Shaping a nanobody against Hcp

The starting design is a nanobody that sits against loops and neighbouring strands of Hcp, the tube protein of the bacterial type VI secretion system.

Target: MAVDMFLDIEGEIKGESQDDKHKDEIDVLAWSWGMSQSGSFHVGGGGGAGKANFQDISVTKWIDAASPILMLYCANGDHFNKATLTVRKAGKKPLEYMIVEMKKVLVTSVSTGGSGGEDRLTENISLNFAEVEVKYKEQKADGSGGPVKGFKWNIPVNKGSSS

Starting nanobody: QVQLQESGGGLVQPGGSLRLSCAASGLTIIGKLMSWYRQAPGKERELVATTNSSGGSIQYADSVKGRFTISRDNAKNTVSLQMNSLKPEDTAVYYCNLFYRGYSGLYDYWGQGTQVTVSS

The predicted pose of the binder on its target:
């Protein structure tokens, strides 16, 4: 139990978190995300960098109050403005050391299921986005937060920055 | 071809009101995320207000909450921004934005902007 993770979605999509700092957010059990760069050439040869490929962010969460609304957004293709994934070091000195902020967001999948032996059921969702910002706070030896490092990218215009 | 045309900008005294309108052509706003952004001289463009197609996701910048109201009219293919209790810091070029995921990728369209000036 090294981390607490929360997904906040602007608008009507609310989870069941009881955390003092993240009330009504979605409790996150796992997440994954990736990106890659292809160096493929055009037909006929030549060299150049390809565009970066951004995966949707995959989130595993409990089935909760947000689930039917996420299903509706996935079914109808509607959008929301912002979603924020927060990763916090648990314990006596909590530190929110990684934040992934997504803008112009679409629910691209909801995978829900369960078995008769489980006490609490889970589901996976995928989120597509036009813009992303990743912030990471360095963790000092005493467990306190250090400088913040950042990356942001705007996919439709193929531009970004670091900080 | 998709075009967004803003209107309703102008000069107004502090405390006054303006209503911006954005007419979309070449594409329905149904199913689209519609937003207003603004950019003051020397500053980065910032989100002012946004609404999704269902109205289930309506958000405002903190600096305009309680004073600005975004609305959409799907039948007229327009989105509007009612701006009340205007302040000098609201002076900016206001841009309409239409965003959606299409078959071939993400589509992010912008209008030419309309100037709003709040002078004391």
């Amino acid at each position: 139990m090294a981390v607490d993770m929360f997904l906040d979605i602007e608008g009507e999509i609310k989870g069941e978190s009881q955390d003092d700092k993240h009330k009504d957010e979605i409790d996150v059990l796992a997440w994954s995300w990736g990106m890659s760069q292809s160096g493929s050439f055009h037909v006929g040869g030549g060299g150049g960098a390809g565009k970066a490929n951004f995966q949707d962010i995959s989130v595993t969460k409990w089935i909760d109050a947000a689930s039917p609304i996420l299903m509706l957004y996935c079914a109808n293709g509607d959008h929301f403005n912002k979603a924020t994934l927060t990763v916090r070091k648990a314990g006596k000195k909590p530190l929110e050391y990684m934040i992934v902020e997504m803008k112009k967001v679409l629910v691209t999948s909801v995978s829900t299921g369960g078995s008769g032996g489980e006490d609490r059921l889970t589901e996976n969702i995928s989120l597509n986005f036009a813009e992303v910002e990743v912030k990471y706070k360095e963790q000092k030896a005493d467990g306190s937060g250090g400088p913040v490092k950042g990356f942001k990218w705007n996919i439709p215009v193929n531009k970004g920055s670091s900080s | 071809q998709v075009q967004l045309q803003e209107s309703g900008g102008g000069l107004v005294q502090p405390g006054g009101s303006l209503r911006l309108s954005c007419a979309a052509s070449g594409l329905t706003i149904i199913g689209k995320l519609m937003s207003w952004y603004r950019q003051a001289p020397g500053k980065e463009r910032e989100l002012v207000a946004t609404t999704n197609s269902s109205g289930g996701s309506i958000q405002y910048a903190d600096s305009v909450k309680g004073r600005f109201t975004i609305s959409r009219d799907n039948a007229k293919n327009t989105v509007s921004l009612q701006m009340n209790s205007l302040k000098p810091e609201d002076t900016a070029v206001y841009y309409c934005n239409l965003f959606y995921r299409g078959y071939s990728g993400l589509y992010d369209y912008w209008g030419q902007g309309t100037q709003v000036t709040v002078s004391s």

Numbering is sequential along each chain. The binder's CDR2 meets target loop residues E10, E12 and D78 to N81, while L33 in CDR1 rests against target H79 and K104. CDR3 covers target K104, L106, N128 and A130 and reaches the helical I155 and P156.

All structures are computed, and every verdict on binding is a prediction from a modelled interface, not a measurement. Each variant is compared with the reference, the best design so far.

Q: What does R101→K in CDR3 do?

A: The modelled interface improves, and this variant becomes the reference. Lysine stays against target L106 and N128, losing arginine's hydrogen bond to N128 while its backbone gains one to target H79. The smaller side chain may let the loop settle better.

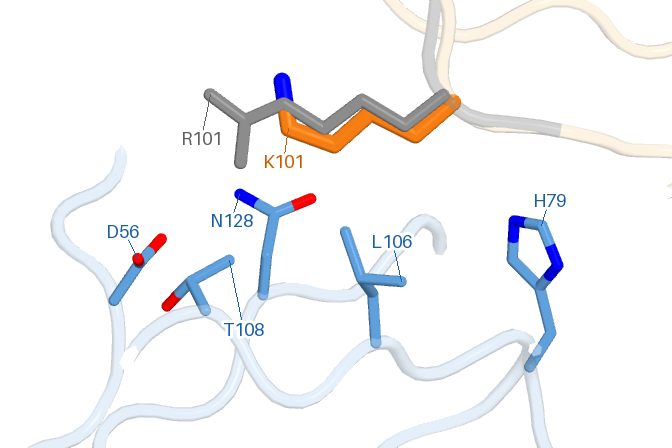
R101→K near target D56, H79, L106, T108 and N128, with the old side chain gray, the new one orange and target residues blue. Dashes in these pictures mark polar contacts in a single prediction; the text counts only contacts that most of the models share.

Q: How does Y100→F in CDR3 fare?

A: It is predicted to be neutral, so the reference stands. Either ring only grazes target H79, which suggests the hydroxyl contributes little.

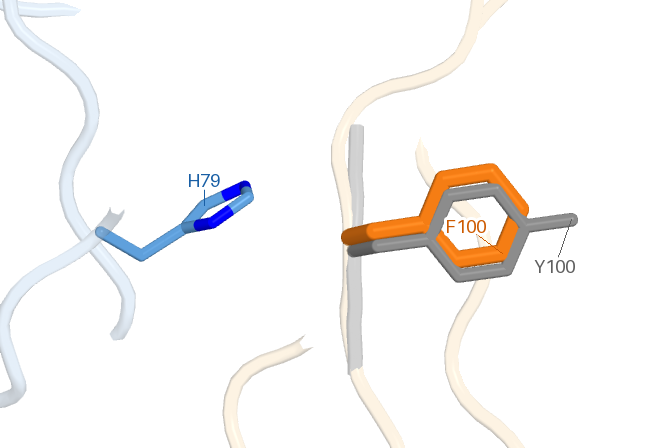
Y100→F beside target H79.

Q: What about N52→D/S53→Q/S54→T in CDR2, with K101→T?

A: The variant comes out far behind in the prediction and cannot be placed reliably. In the reference, all three CDR2 residues engage target D78. An aspartate beside that acid could be repelled, though no substitution is isolated here.

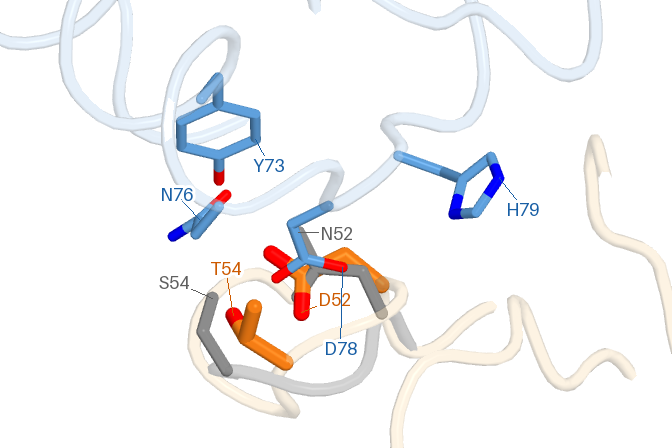
S54→T and N52→D laid onto the reference pose, near target Y73, N76, D78 and H79.

Q: What follows from G31→N/T50→Y/K101→L/L106→Y, spanning all three CDRs?

A: The modelled interface deteriorates. Binder N31, Y50 and Y106 gain hydrogen bonds to the target's N76 backbone, E10 and P156 backbone, respectively, and L101 adds contact with target F129. However, position 106 leaves target A130 and I155, and target K104 loses its hydrogen bond to binder N97 and salt bridge to binder D108. These losses may outweigh the gains.

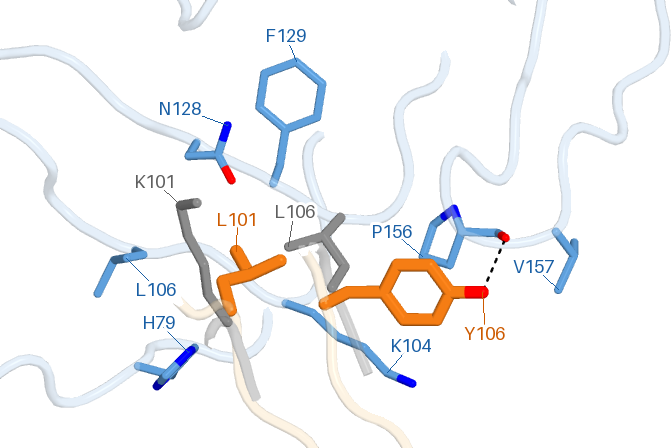
K101→L and L106→Y with target H79, K104, L106, N128, F129, P156 and V157.

Q: How does the CDR3 pair F99→Y/L106→Y compare?

A: It is more likely to bind, by the model, and both substitutions carry forward. Y99 keeps phenylalanine's contacts with target H79, K104 and A130. Y106 retains leucine's with target A130, I155 and P156, and now also touches and hydrogen-bonds to N128. Tyrosine plausibly suits a nonpolar patch with a polar rim, but either substitution could contribute.

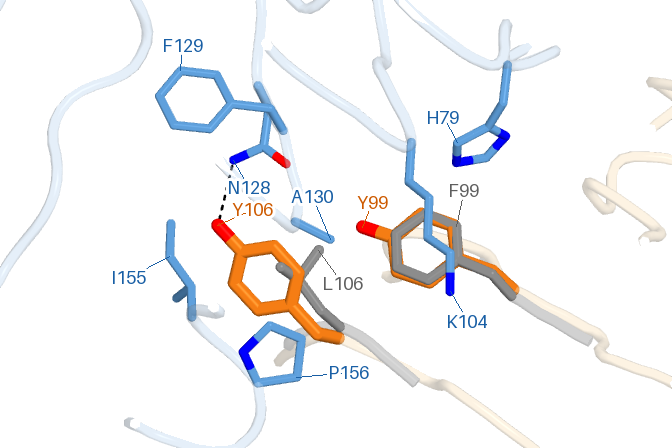
L106→Y and F99→Y among target H79, K104, N128, F129, A130, I155 and P156.

Q: What happens with L33→F/S57→N/Y99→K/Y106→E?

A: The set is predicted to be strongly deleterious, with no dependable binding arrangement. Charges replace both contacting tyrosines, putting lysine near target K104 and glutamate at the largely nonpolar patch. Either could be costly, as could altering binder L33 beside target H79 or S57 beside target F80.

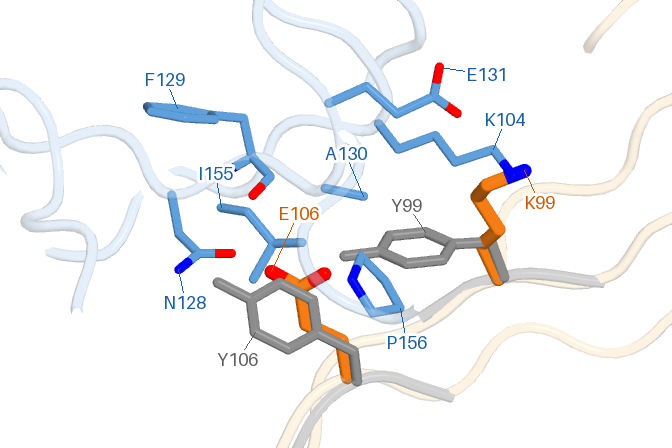
Y106→E and Y99→K laid onto the reference pose, with target K104, N128, F129, A130, E131, I155 and P156.

Q: What does G31→S in CDR1 do?

A: It comes out ahead in the prediction and joins the reference. The backbone hydrogen bond to target H79 remains, and serine adds one to the backbone of target N76. Its small hydroxyl side chain appears to reach a partner that glycine cannot.

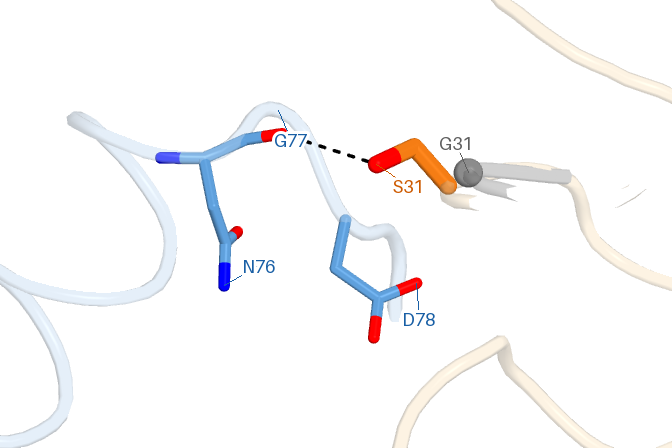
G31→S beside target N76, G77 and D78.

Q: How does L33→W/Y99→D/K101→Y/Y106→M fare?

A: It is far less likely to bind, by the model, and its placement is uncertain. In the reference, binder L33, Y99 and K101 converge on target H79. Larger rings might crowd that spot, while aspartate and methionine give up the tyrosine rings, but these effects cannot be separated.

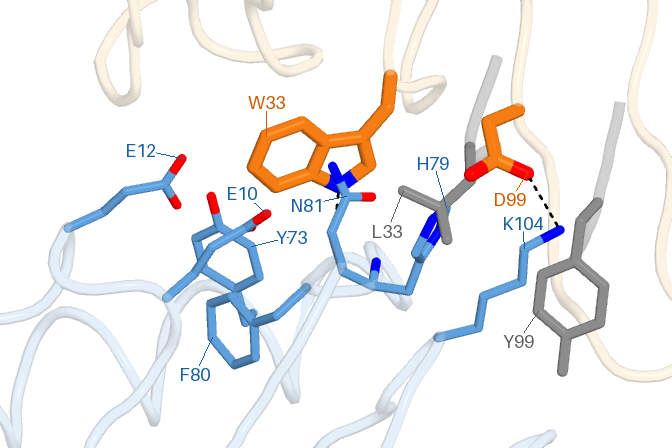
L33→W and Y99→D with target E10, E12, Y73, H79, F80, N81 and K104.

Q: And S53→T/Y106→S?

A: The modelled interface deteriorates sharply, leaving no trustworthy pose. Threonine adds a branch where the binder's backbone bonds to target D78, and serine seems too short to span target N128 to P156 as tyrosine does. Either may be responsible.

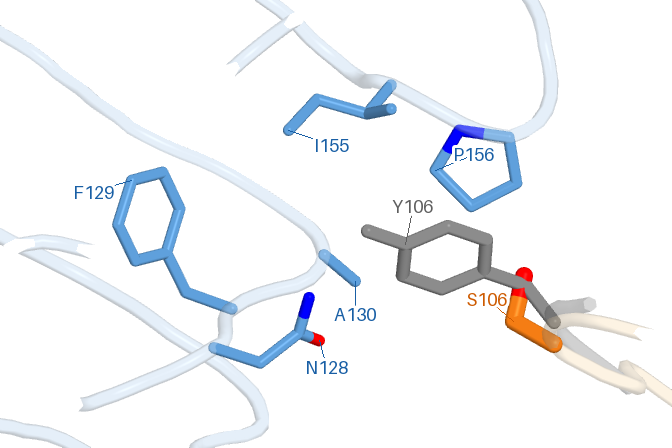
Y106→S laid onto the reference pose, facing target N128, F129, A130, I155 and P156.

Q: What is the effect of S53→D?

A: It is predicted to be strongly deleterious. Position 53 loses its backbone hydrogen bond to target D78 and finds no lasting replacement, and the binder shifts. Repulsion between the two carboxylates is a likely cause.

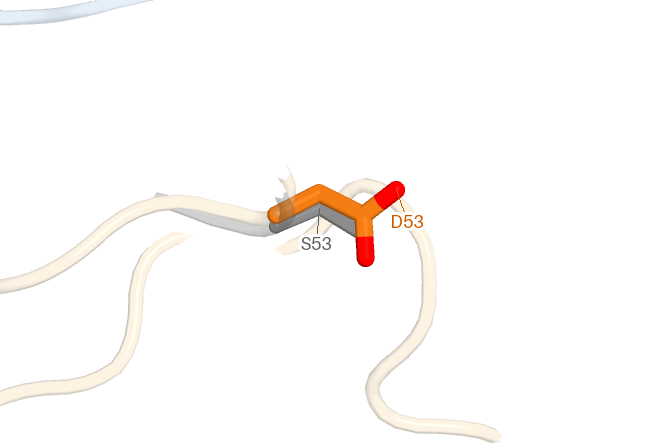
S53→D with the old binder laid onto the new pose and no target residue near enough to draw.

Q: What comes of S53→N/S54→A/Y99→W/D108→Y?

A: The variant comes out far behind in the prediction, without a reliable fit. In the reference, binder S53 and S54 hold target D78 through their backbones, Y99 lies against target H79, K104 and A130, and D108 only brushes K104. A disturbed CDR2 turn or oversized CDR3 rings could be at fault, but the contacts do not settle it.

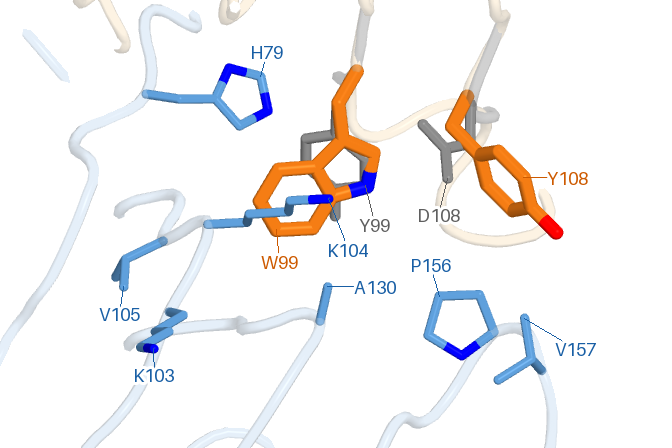
Y99→W and D108→Y laid onto the reference pose, near target H79, K103, K104, V105, A130, P156 and V157.

Q: What does Y106→S do alone?

A: The variant is much less likely to bind, by the model. Tyrosine covers target N128, A130, I155 and P156 and hydrogen-bonds to N128 and the F129 backbone, whereas serine scarcely reaches P156. Binder N52 also loses its hydrogen bond to target D78, so the ring may steady the wider interface.

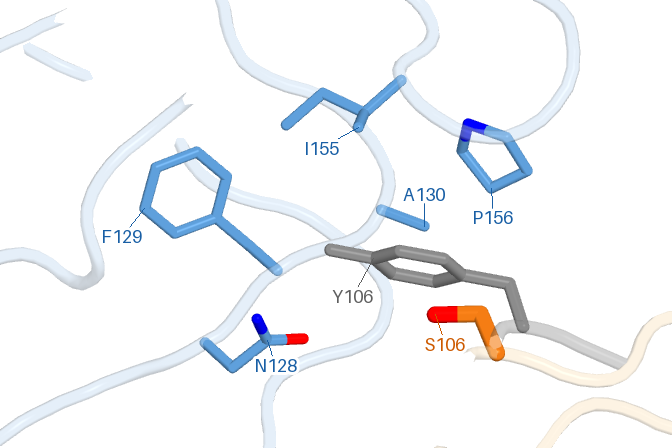
Y106→S opposite target N128, F129, A130, I155 and P156.

Q: How does S57→P in CDR2 compare?

A: The modelled interface deteriorates greatly. Serine lies against target F80 and bonds to the N81 backbone, while proline meets target E10 instead. Binder S54 gains contacts with target Y73 and N76, but the hydrogen bonds from N52 to target D78 and G56 to target E12 disappear. Proline's rigid ring probably reshapes the loop.

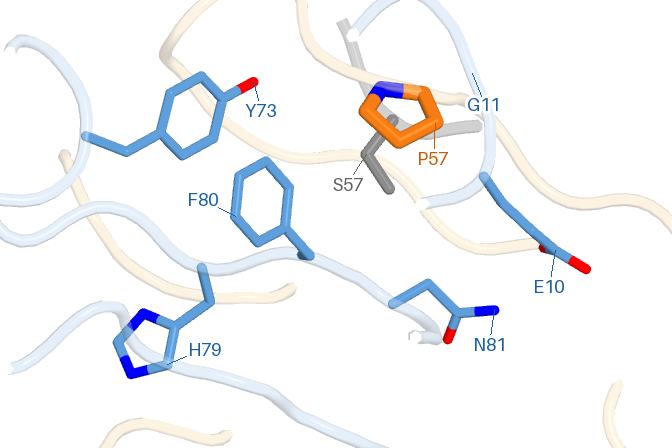
S57→P with target E10, G11, Y73, H79, F80 and N81.

Q: What happens with K32→S/S54→G/Q59→H/Y100→F?

A: The set is predicted to be beneficial and becomes the reference. In CDR2, H59 keeps glutamine's contacts with target E10 and N81 and adds a hydrogen bond to E10, while G54 preserves the backbone bond to target D78. S32 in CDR1 lightly touches target D78 and H79, where lysine had no stable contact, and F100 remains peripheral. Binder S31 trades its bond to target H79 for contact with D78, and L33 reaches target F80. Histidine may suit its acidic neighbour, but no single substitution can take the credit.

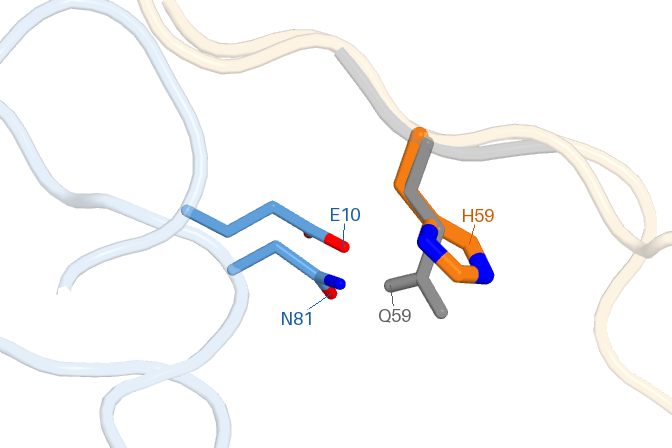
Q59→H beside target E10 and N81.

Q: What about S32→P/G56→H/S57→A/Y106→E?

A: The variant comes out far behind in the prediction, with no well-defined position on Hcp. In the reference, binder G56 pairs backbones with target E12, S57 bonds to the target's N81 backbone, and Y106 covers the patch around target A130. Losing glycine's flexibility, the hydroxyl or the ring could each matter, as could stiffening CDR1 with proline.

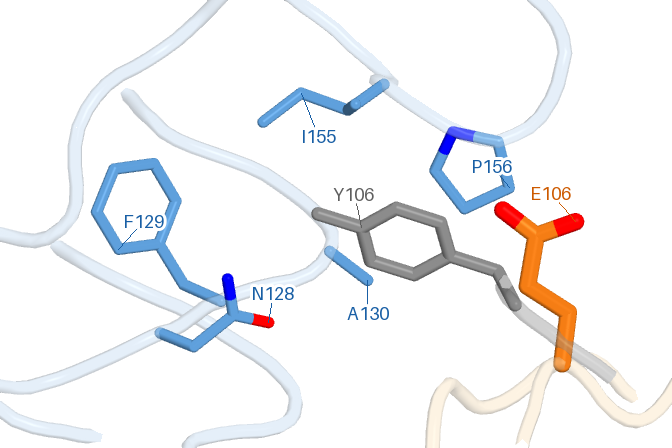
Y106→E with target N128, F129, A130, I155 and P156.

Q: How does L33→K/N52→I fare?

A: It is far less likely to bind, by the model, and no credible pose emerges. Lysine brings positive charge to where leucine nestles against target H79, F80 and K104. Isoleucine's side chain cannot reproduce asparagine's hydrogen bonds to target Y73, D78 and the H79 backbone. Both are plausible causes.

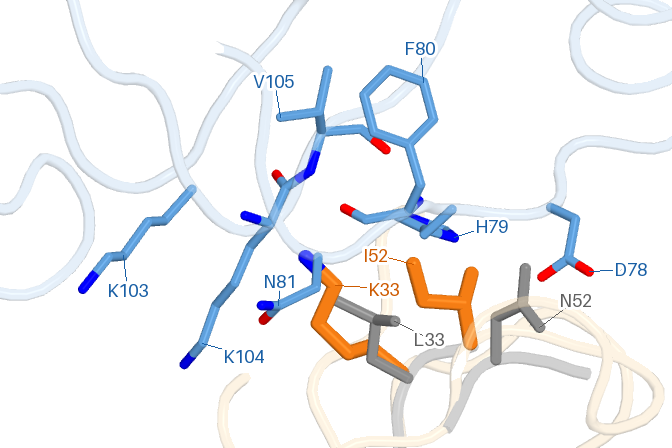
L33→K and N52→I laid onto the reference pose, near target D78, H79, F80, N81, K103, K104 and V105.

The best design overall carries G31→S/K32→S/S54→G/Q59→H/F99→Y/Y100→F/R101→K/L106→Y. It comes out far ahead of the start in the prediction, with a confidently modelled interface.

Final nanobody: QVQLQESGGGLVQPGGSLRLSCAASGLTIISSLMSWYRQAPGKERELVATTNSGGGSIHYADSVKGRFTISRDNAKNTVSLQMNSLKPEDTAVYYCNLYFKGYSGYYDYWGQGTQVTVSS

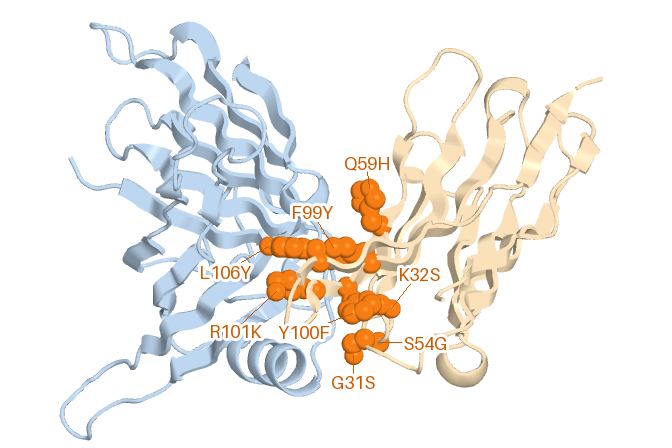
The final complex, with the target pale blue, the binder pale orange and side chains that differ from the start as orange spheres.

The predictions favor a binder that grips the target's N76 to N81 loop with small, mostly polar residues: serine at 31, 53 and 57, asparagine at 52 and glycine or serine at 54. Beside these, binder G56 and H59 hydrogen-bond to target E12 and E10. Leucine at 33 and tyrosine at 99 cover target H79 and K104, and lysine is preferred to arginine at 101. Binder position 106 calls for a large side chain, with tyrosine both covering target A130, I155 and P156 and bonding to N128.

The clearest things to avoid, by the model, are aspartate at 53 near target D78, proline at 57 and shrinking 106 to serine. Charges at 33, 99 or 106 and replacements for N52 also look unfavorable, though that evidence comes only from combined substitutions.